# A helical minibinder for a DjlA domain protein

The target was a co-chaperone DjlA N-terminal domain-containing protein from Candidatus Yanofskybacteria, possibly a single domain of it.

Target sequence: MENFRPVLIELFNVLGLSSPEKDRAFDIFKKYLAAELIKSLQGELPEDEQKWLAENIKSTDPTNPKVAEIKNKIAELFSENDLYDRSRIVFKKIVSNYVDFMSQGLEEEKVRKMKEIVSRV

The site spanned helices and adjoining loops, with aliphatic, aromatic and charged side chains. The binder, 90 residues long, approached it mainly through the second of two helices.

Starting binder sequence: MRRRRREEEEEERREEMLEAFLEMMEDINRRINKLERKIRRLIRELRRAREEGDEERERRLKQKLEAAIVELGLLIMFKEAVAEAFAKIQ

A model of the two together, with the target as the first chain:
């Protein structure tokens, strides 16, 4: 997540968010990224691990000990390099989708700047 | 005996999963509803600031409205991701 923070800050600056507004948006985005990453991994887990994740997905708070348990379980099943590669793919996908979703209400110059930022991910 | 105990454990886990999903969706929906009400208030206040010619208040309200819309977009996409993840489990 920390590797993607500078990209998100650039995007939120284009959108004109204040520091508190950035903090709230960043918190939601972290949860969104986590959900999408879990979704992308679900079909690759052994059945017991899929059931374990389903039982422990209740909290989306990154400081919750159950979220840490989910992360540790994923780390047991997937290599660090594999998780990094998947996280980059998921991050680029969700940022691109978000920019496309928001572009309907944005000035063309803001859309162009945001798409340029996403292209560098 | 072993099969019945295993089937009971699996059913209990499925019920816990459904309950966890429903609680998460309720929380997301509460945040969305609160934010939608805030947006409606900001739109009304923005209209009033324009009618009164209060340019500084109008600018401030536009910024707050844009920020709220950004946050709402993220919540909507987060909600869709959670719903899709649950549908895959069953």
């Amino acid at each position: 997540m920390e590797n993607f923070r500078p990209v998100l800050i650039e995007l939120f600056n284009v959108l004109g968010l204040s520091s508190p507004e950035k903090d709230r948006a960043f918190d939601i985005f972290k949860k969104y990224l986590a959900a999408e990453l879990i979704k992308s991994l679900q079909g690759e887990l052994p059945e017991d691990e899929q059931k374990w994740l389903a039982e422990n997905i209740k909290s989306t708070d990154p400081t919750n000990p159950k979220v840490a348990e989910i992360k540790n379980k994923i780390a047991e099943l997937f290599s660090e390099n594999d998780l990094y590669d998947r996280s980059r793919i998921v991050f680029k996908k969700i940022v691109s989708n978000y920019v496309d979703f928001m572009s309907q209400g944005l000035e063309e110059e803001k859309v162009r700047k945001m798409k340029e930022i996403v292209s560098r991910v | 005996m072993r099969r019945r105990r295993r089937e009971e454990e699996e059913e209990e886990r499925r019920e816990e999963m459904l309950e966890a999903f429903l609680e998460m969706m309720e929380d997301i929906n509460r945040r969305i509803n609160k934010l939608e009400r805030k947006i409606r208030r900001l739109i009304r206040e923005l209209r009033r600031a324009r009618e009164e010619g209060d340019e500084e208040r109008e600018r401030r309200l536009k910024q707050k409205l844009e920020a709220a819309i950004v946050e709402l977009g993220l919540l909507i996409m987060f909600k869709e991701a959670v719903a899709e993840a649950f549908a895959k489990i069953q």

All structures and effects on binding were computed, and none was tested by experiment. Each mutant was made from the running best, initially the starting binder, and every edited residue belonged to the binder.

## 1. Methionine in place of Leu74

Leu74, on the second helix, lay against target Ala25, Ile28 and Tyr98. With methionine there, binding was predicted to go down, and leucine stayed. The mutant could not be placed reliably on the target. A longer, more flexible chain may have fitted this nonpolar patch less well.

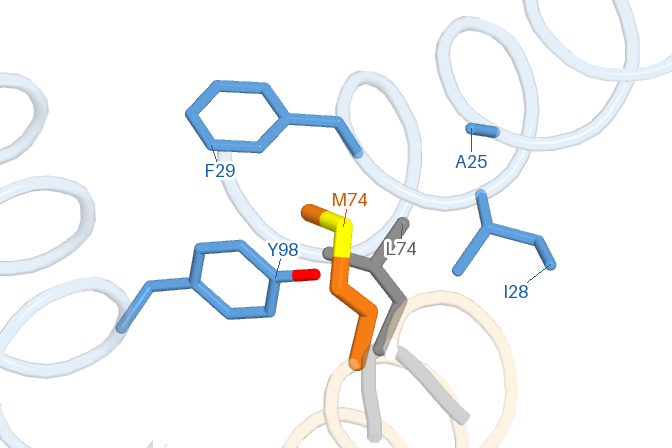
Methionine (orange) in place of Leu74 (gray), with target Ala25, Ile28, Phe29 and Tyr98 (blue). Throughout, dashed lines are the polar contacts of just the one model drawn; the discussion ignores those that don't recur across predictions.

## 2. Arginine in place of Ile69

Ile69, on the second helix, only grazed target Met102. Set against the running best, the arginine mutant ranked higher for predicted binding and was carried forward. Arginine also just grazed Met102, while binder Met17 replaced binder Arg13 against target Glu55. These small shifts did not explain the gain.

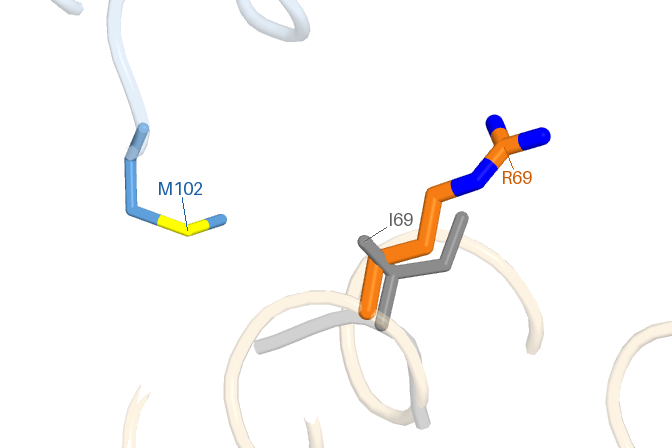
Arginine in place of Ile69, beside target Met102.

## 3. Isoleucine in place of Leu74

Leu74 now touched target Phe29 as well as Ala25, Ile28 and Tyr98. Versus the running best, modelled binding with isoleucine was weaker, and the edit was dropped. Isoleucine kept those partners and added target Phe12. Its branching near the backbone, less favorable in a helix, may have outweighed the added contact.

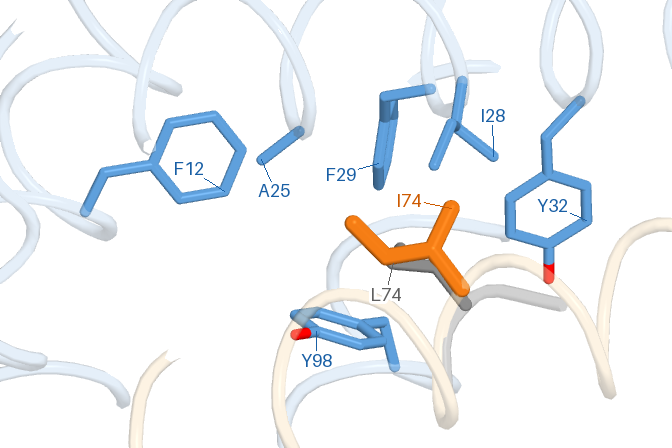
Isoleucine in place of Leu74, among target Phe12, Ala25, Ile28, Phe29 and Tyr98.

## 4. Tyrosine in place of Phe78

Phe78, on the second helix, rested on target Lys31, Tyr32 and Ala35. Following the edit, predicted binding was greatly enhanced, and tyrosine was kept. The ring still met Lys31 and Tyr32, and binder Lys88 gained a hydrogen bond to the backbone of target Lys39. The hydroxyl perhaps suited these partly polar surroundings, though the contacts did not account for so large a gain.

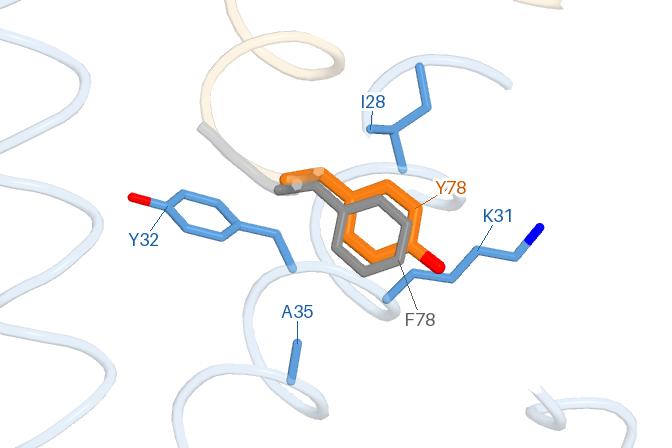
Tyrosine in place of Phe78, with target Ile28, Lys31, Tyr32 and Ala35.

## 5. Tyrosine in place of Glu84

Glu84, late in the second helix, formed a salt bridge with target Lys39 but lay near the like charge of target Glu36. The mutant underperformed the running best in computed binding and was set aside. Tyrosine still leaned on Lys39, but the salt bridge disappeared, as did the hydrogen bond from binder Lys88. Despite new first-helix contacts, these losses probably cost more than relieving the repulsion repaid.

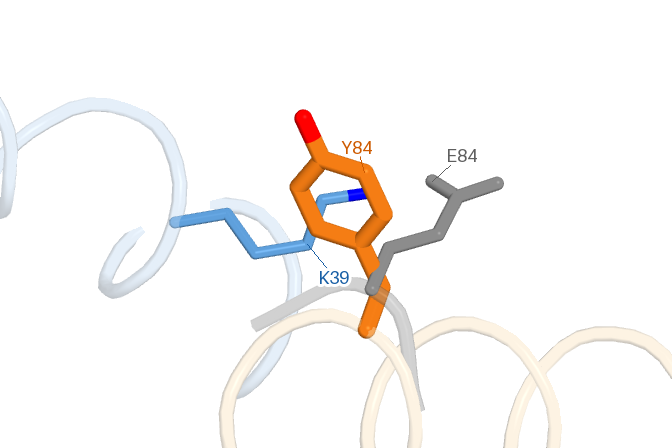
Tyrosine in place of Glu84, beside target Lys39.

## 6. Isoleucine in place of Glu66

Glu66, on the second helix, touched target Leu106 and formed a salt bridge with target Lys110. The edit seemed to help modelled binding and joined the running best. Isoleucine gave up the bridge and lay against target Leu15 and Leu106, while binder Gln63 gained a hydrogen bond to the Leu15 backbone. A nonpolar side chain likely suited these leucines better than a carboxylate did.

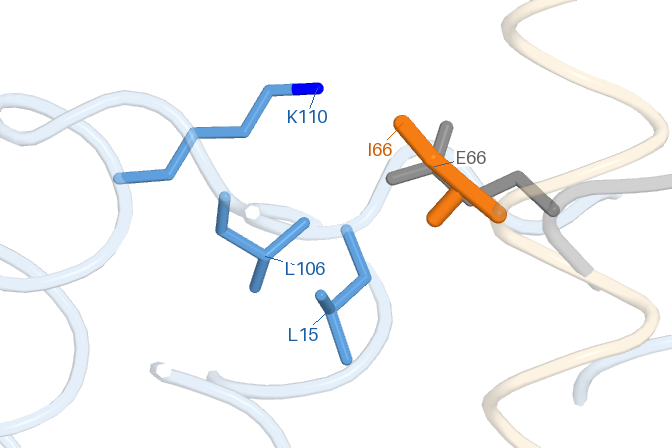
Isoleucine in place of Glu66, with target Leu15, Leu106 and Lys110.

## 7. Glycine in place of Arg69

By now Arg69 rested on target Met102 and hydrogen-bonded to the backbone of target Gln104. With glycine substituted, binding was expected to fall sharply, so arginine remained. Glycine made only glancing contact with Met102. The lost packing and hydrogen bond, together with glycine's tendency to loosen helices, offered a likely explanation.

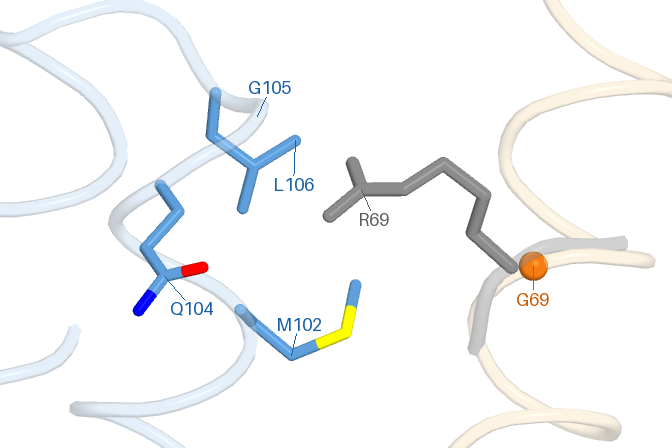
Glycine in place of Arg69, near target Met102, Gln104, Gly105 and Leu106.

## 8. Lysine in place of Leu74

Leu74 sat among target Ala25, Ile28, Phe29 and Tyr98. Compared with the running best, the lysine mutant ranked far lower for predicted binding and was discarded. No dependable bound arrangement emerged. Burying a charge among these uncharged side chains would presumably have stripped it of water without compensation.

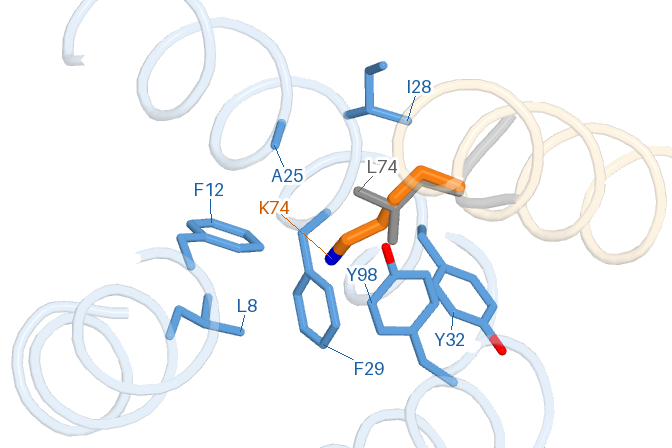
Lysine in place of Leu74, laid onto the earlier pose among target Ala25, Ile28, Phe29 and Tyr98.

## 9. Leucine in place of Met77

Met77, on the second helix, contacted target Tyr32, Tyr98 and Phe101. Leucine versus the running best gave equivalent computed binding, and methionine stayed. Leucine reached the same aromatic residues, suggesting that either nonpolar chain could cover them.

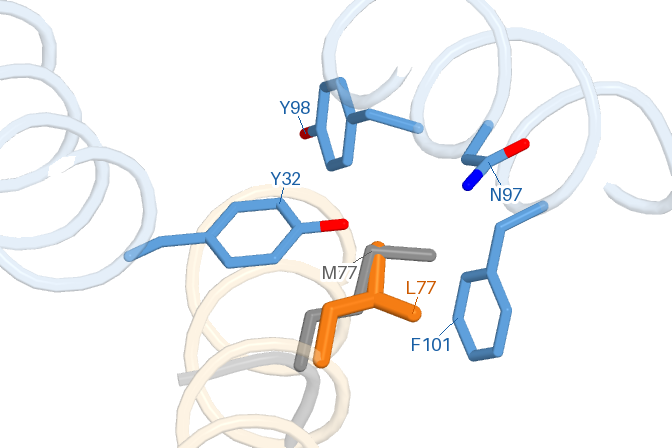
Leucine in place of Met77, with target Tyr32, Asn97, Tyr98 and Phe101.

## 10. Serine in place of Ala67

Ala67, on the second helix, abutted target Glu21. After the edit, predicted binding was essentially unaltered, and alanine was retained. Serine added a hydrogen bond to Glu21, which may merely have replaced bonds to water.

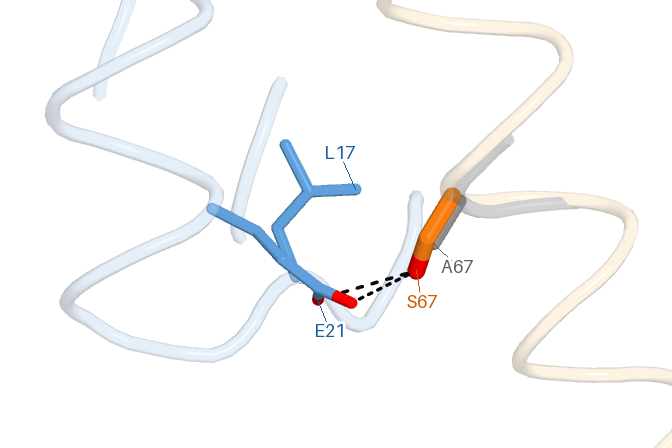
Serine in place of Ala67, with target Leu17 and Glu21.

## 11. Phenylalanine in place of Ile89

Ile89, at the end of the second helix, touched target Ala54. The mutant's modelled binding paralleled that of the running best, which stood. The ring also reached target Gln50 and Lys51, but contact with such polar, flexible residues probably offered little.

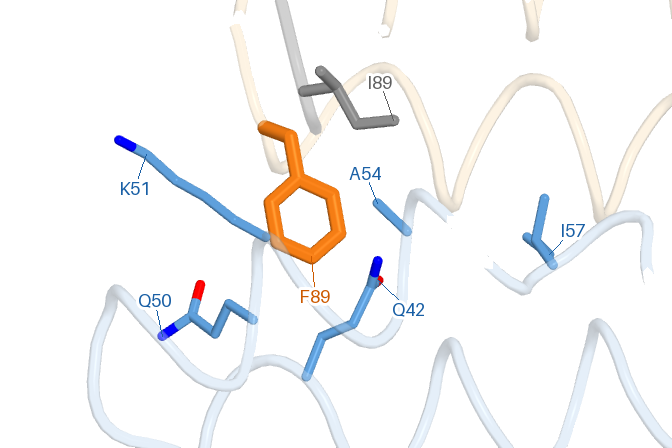
Phenylalanine in place of Ile89, near target Gln50, Lys51 and Ala54.

## 12. Methionine in place of Ala20

Ala20, on the first helix, had no consistent target partner. The edit seemed not to matter for predicted binding and was not kept. Methionine reached target Glu55, a charged residue unlikely to reward a nonpolar neighbor.

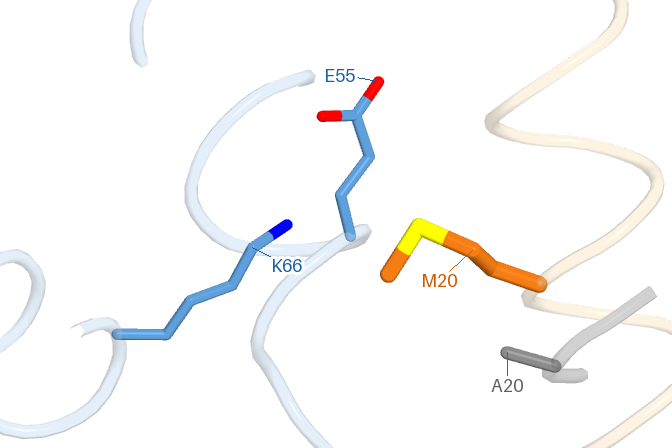
Methionine in place of Ala20, near target Glu55 and Lys66.

## 13. Leucine in place of Val82

Val82, on the second helix, only brushed target Ala35. With leucine there, binding was predicted to stay flat, and valine remained. Leucine likewise brushed Ala35, so its extra bulk apparently found nothing to fill.

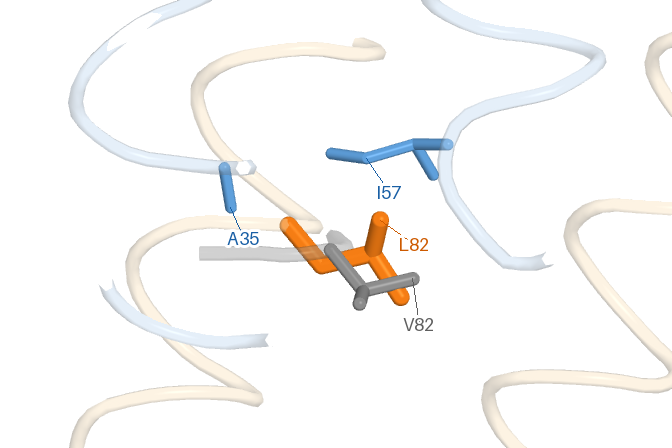
Leucine in place of Val82, near target Ala35 and Ile57.

## 14. Alanine in place of Tyr78

Tyr78 covered target Lys31, Tyr32 and Ala35. Judged against the running best, the alanine mutant ranked far lower for computed binding, and tyrosine stayed. Alanine reached only Tyr32, and a new salt bridge between binder Arg31 and target Asp27 did not compensate. The ring's broad coverage of this target helix therefore appeared important.

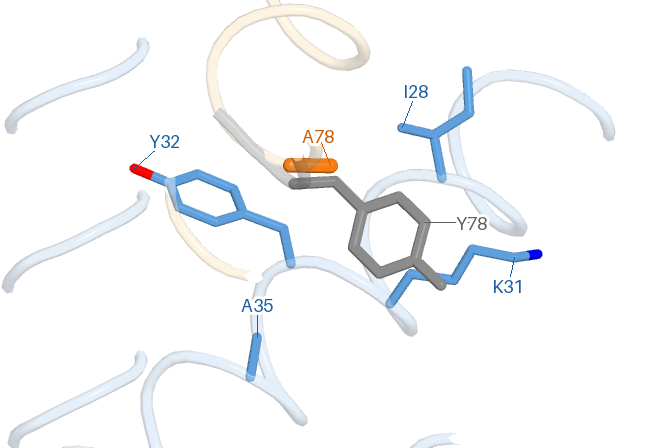
Alanine in place of Tyr78, with target Ile28, Lys31, Tyr32 and Ala35.

## 15. Methionine in place of Glu15

Glu15, on the first helix, made no lasting target contact. Relative to the running best, predicted binding was equivalent, and the edit was left out. Methionine found no partner either, as expected of a position remote from the target.

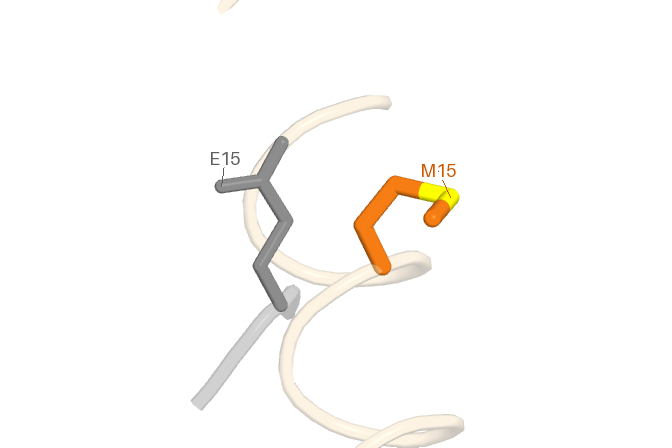
Methionine in place of Glu15, with no target residue close enough to draw.

## 16. Lysine in place of Arg13

Arg13, on the first helix, had initially paired with target Glu55 but no longer held a steady contact. Following the edit, modelled binding was little changed, and arginine stayed. Lysine kept the charge and was equally unengaged, which probably explained the tie.

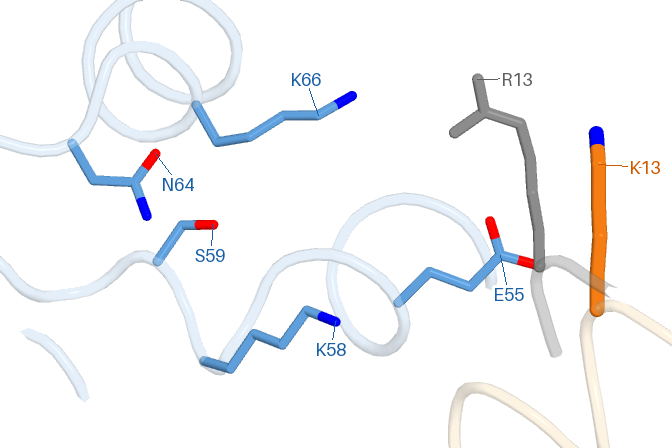
Lysine in place of Arg13, near target Glu55, Lys58 and Lys66.

## 17. Histidine in place of Glu16

Glu16, on the first helix, lacked a regular target partner. The histidine mutant roughly matched the running best in predicted binding and was not adopted. Histidine skimmed target Glu55 and Lys66, apparently too lightly to matter.

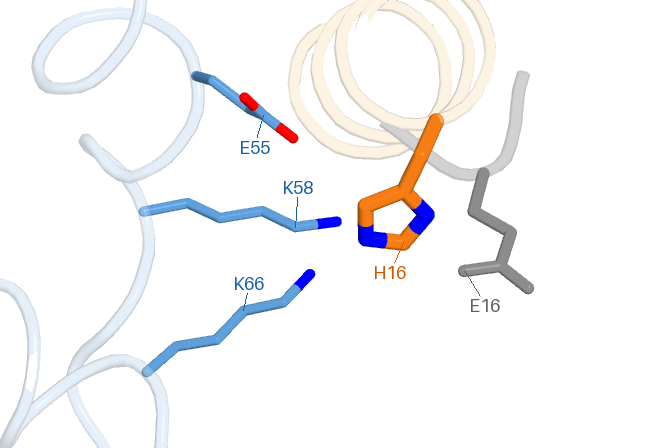
Histidine in place of Glu16, near target Glu55, Lys58 and Lys66.

## 18. Arginine in place of Leu74

Leu74 still lay among target Ala25, Ile28, Phe29 and Tyr98. The edit seemed to hurt computed binding severely and was rejected. As with lysine, the mutant had no trustworthy position on the target, suggesting that this patch could not house a long, charged side chain.

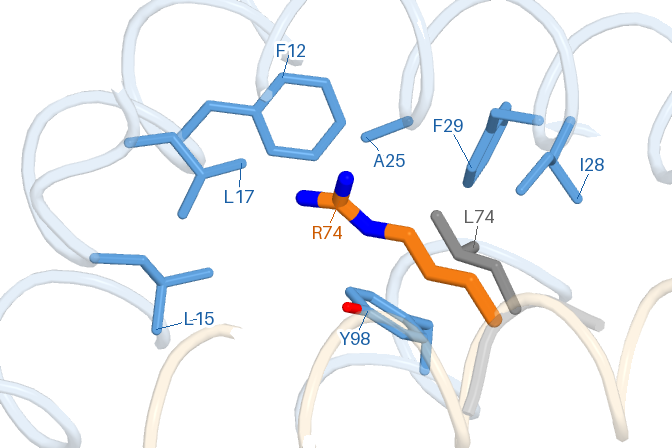
Arginine in place of Leu74, laid onto the earlier pose among target Ala25, Ile28, Phe29 and Tyr98.

## 19. Aspartate in place of Glu16

Glu16 remained without a stable target contact. With aspartate substituted, binding was expected to hold level, and glutamate stayed. The shorter acid also lacked a partner, so chain length probably mattered little here.

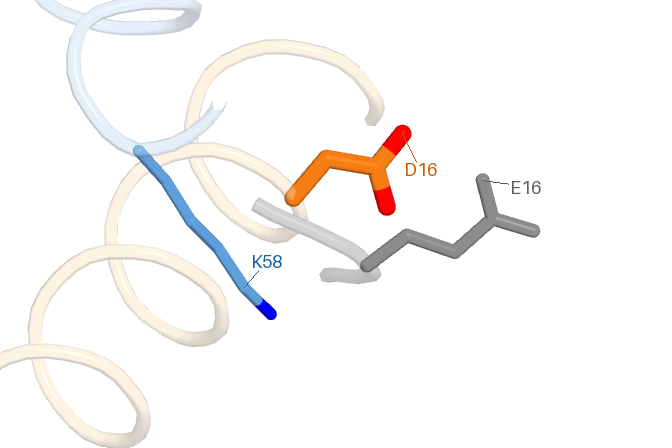
Aspartate in place of Glu16, near target Lys58.

## The resulting design and the target's preferences

The overall best was mutant 6, carrying isoleucine in place of Glu66, arginine in place of Ile69 and tyrosine in place of Phe78. It ranked far above the start for predicted binding, and its interface was modelled with confidence.

Final binder sequence: MRRRRREEEEEERREEMLEAFLEMMEDINRRINKLERKIRRLIRELRRAREEGDEERERRLKQKLIAARVELGLLIMYKEAVAEAFAKIQ

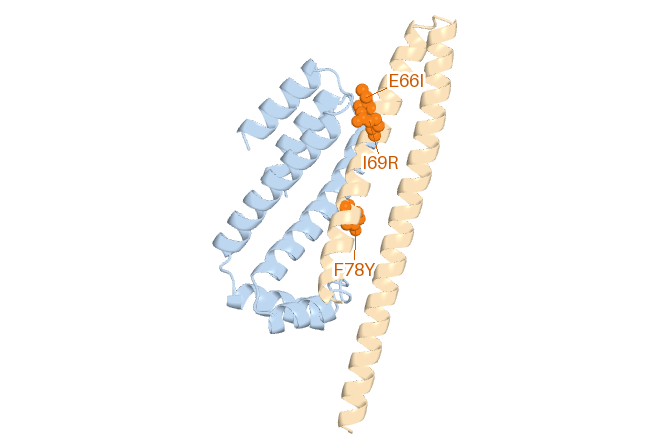
The final complex, with the target pale blue, the binder pale orange and the side chains that differ from the start as orange spheres.

The predictions favored an interface carried by the binder's second helix. At its center they preferred leucine at position 74, against target Ala25, Ile28, Phe29 and Tyr98, over every alternative tried. They favored an aromatic ring at 78, tyrosine over phenylalanine, and accepted methionine or leucine at 77. Toward the target's loops, they favored nonpolar isoleucine at 66 and arginine at 69, within reach of the backbone. At 84, glutamate paired with target Lys39 fared better than tyrosine. Binder Val70, against target Leu15 and Leu17, and binder Glu71, paired with target Arg24, also belonged to the interface but were never varied.

Edits on the first helix and at binder positions 67, 82 and 89 made little predicted difference, even when they added contacts. The changes to avoid, according to the predictions, were chiefly a positive charge at 74, removal of the ring at 78 and glycine at 69.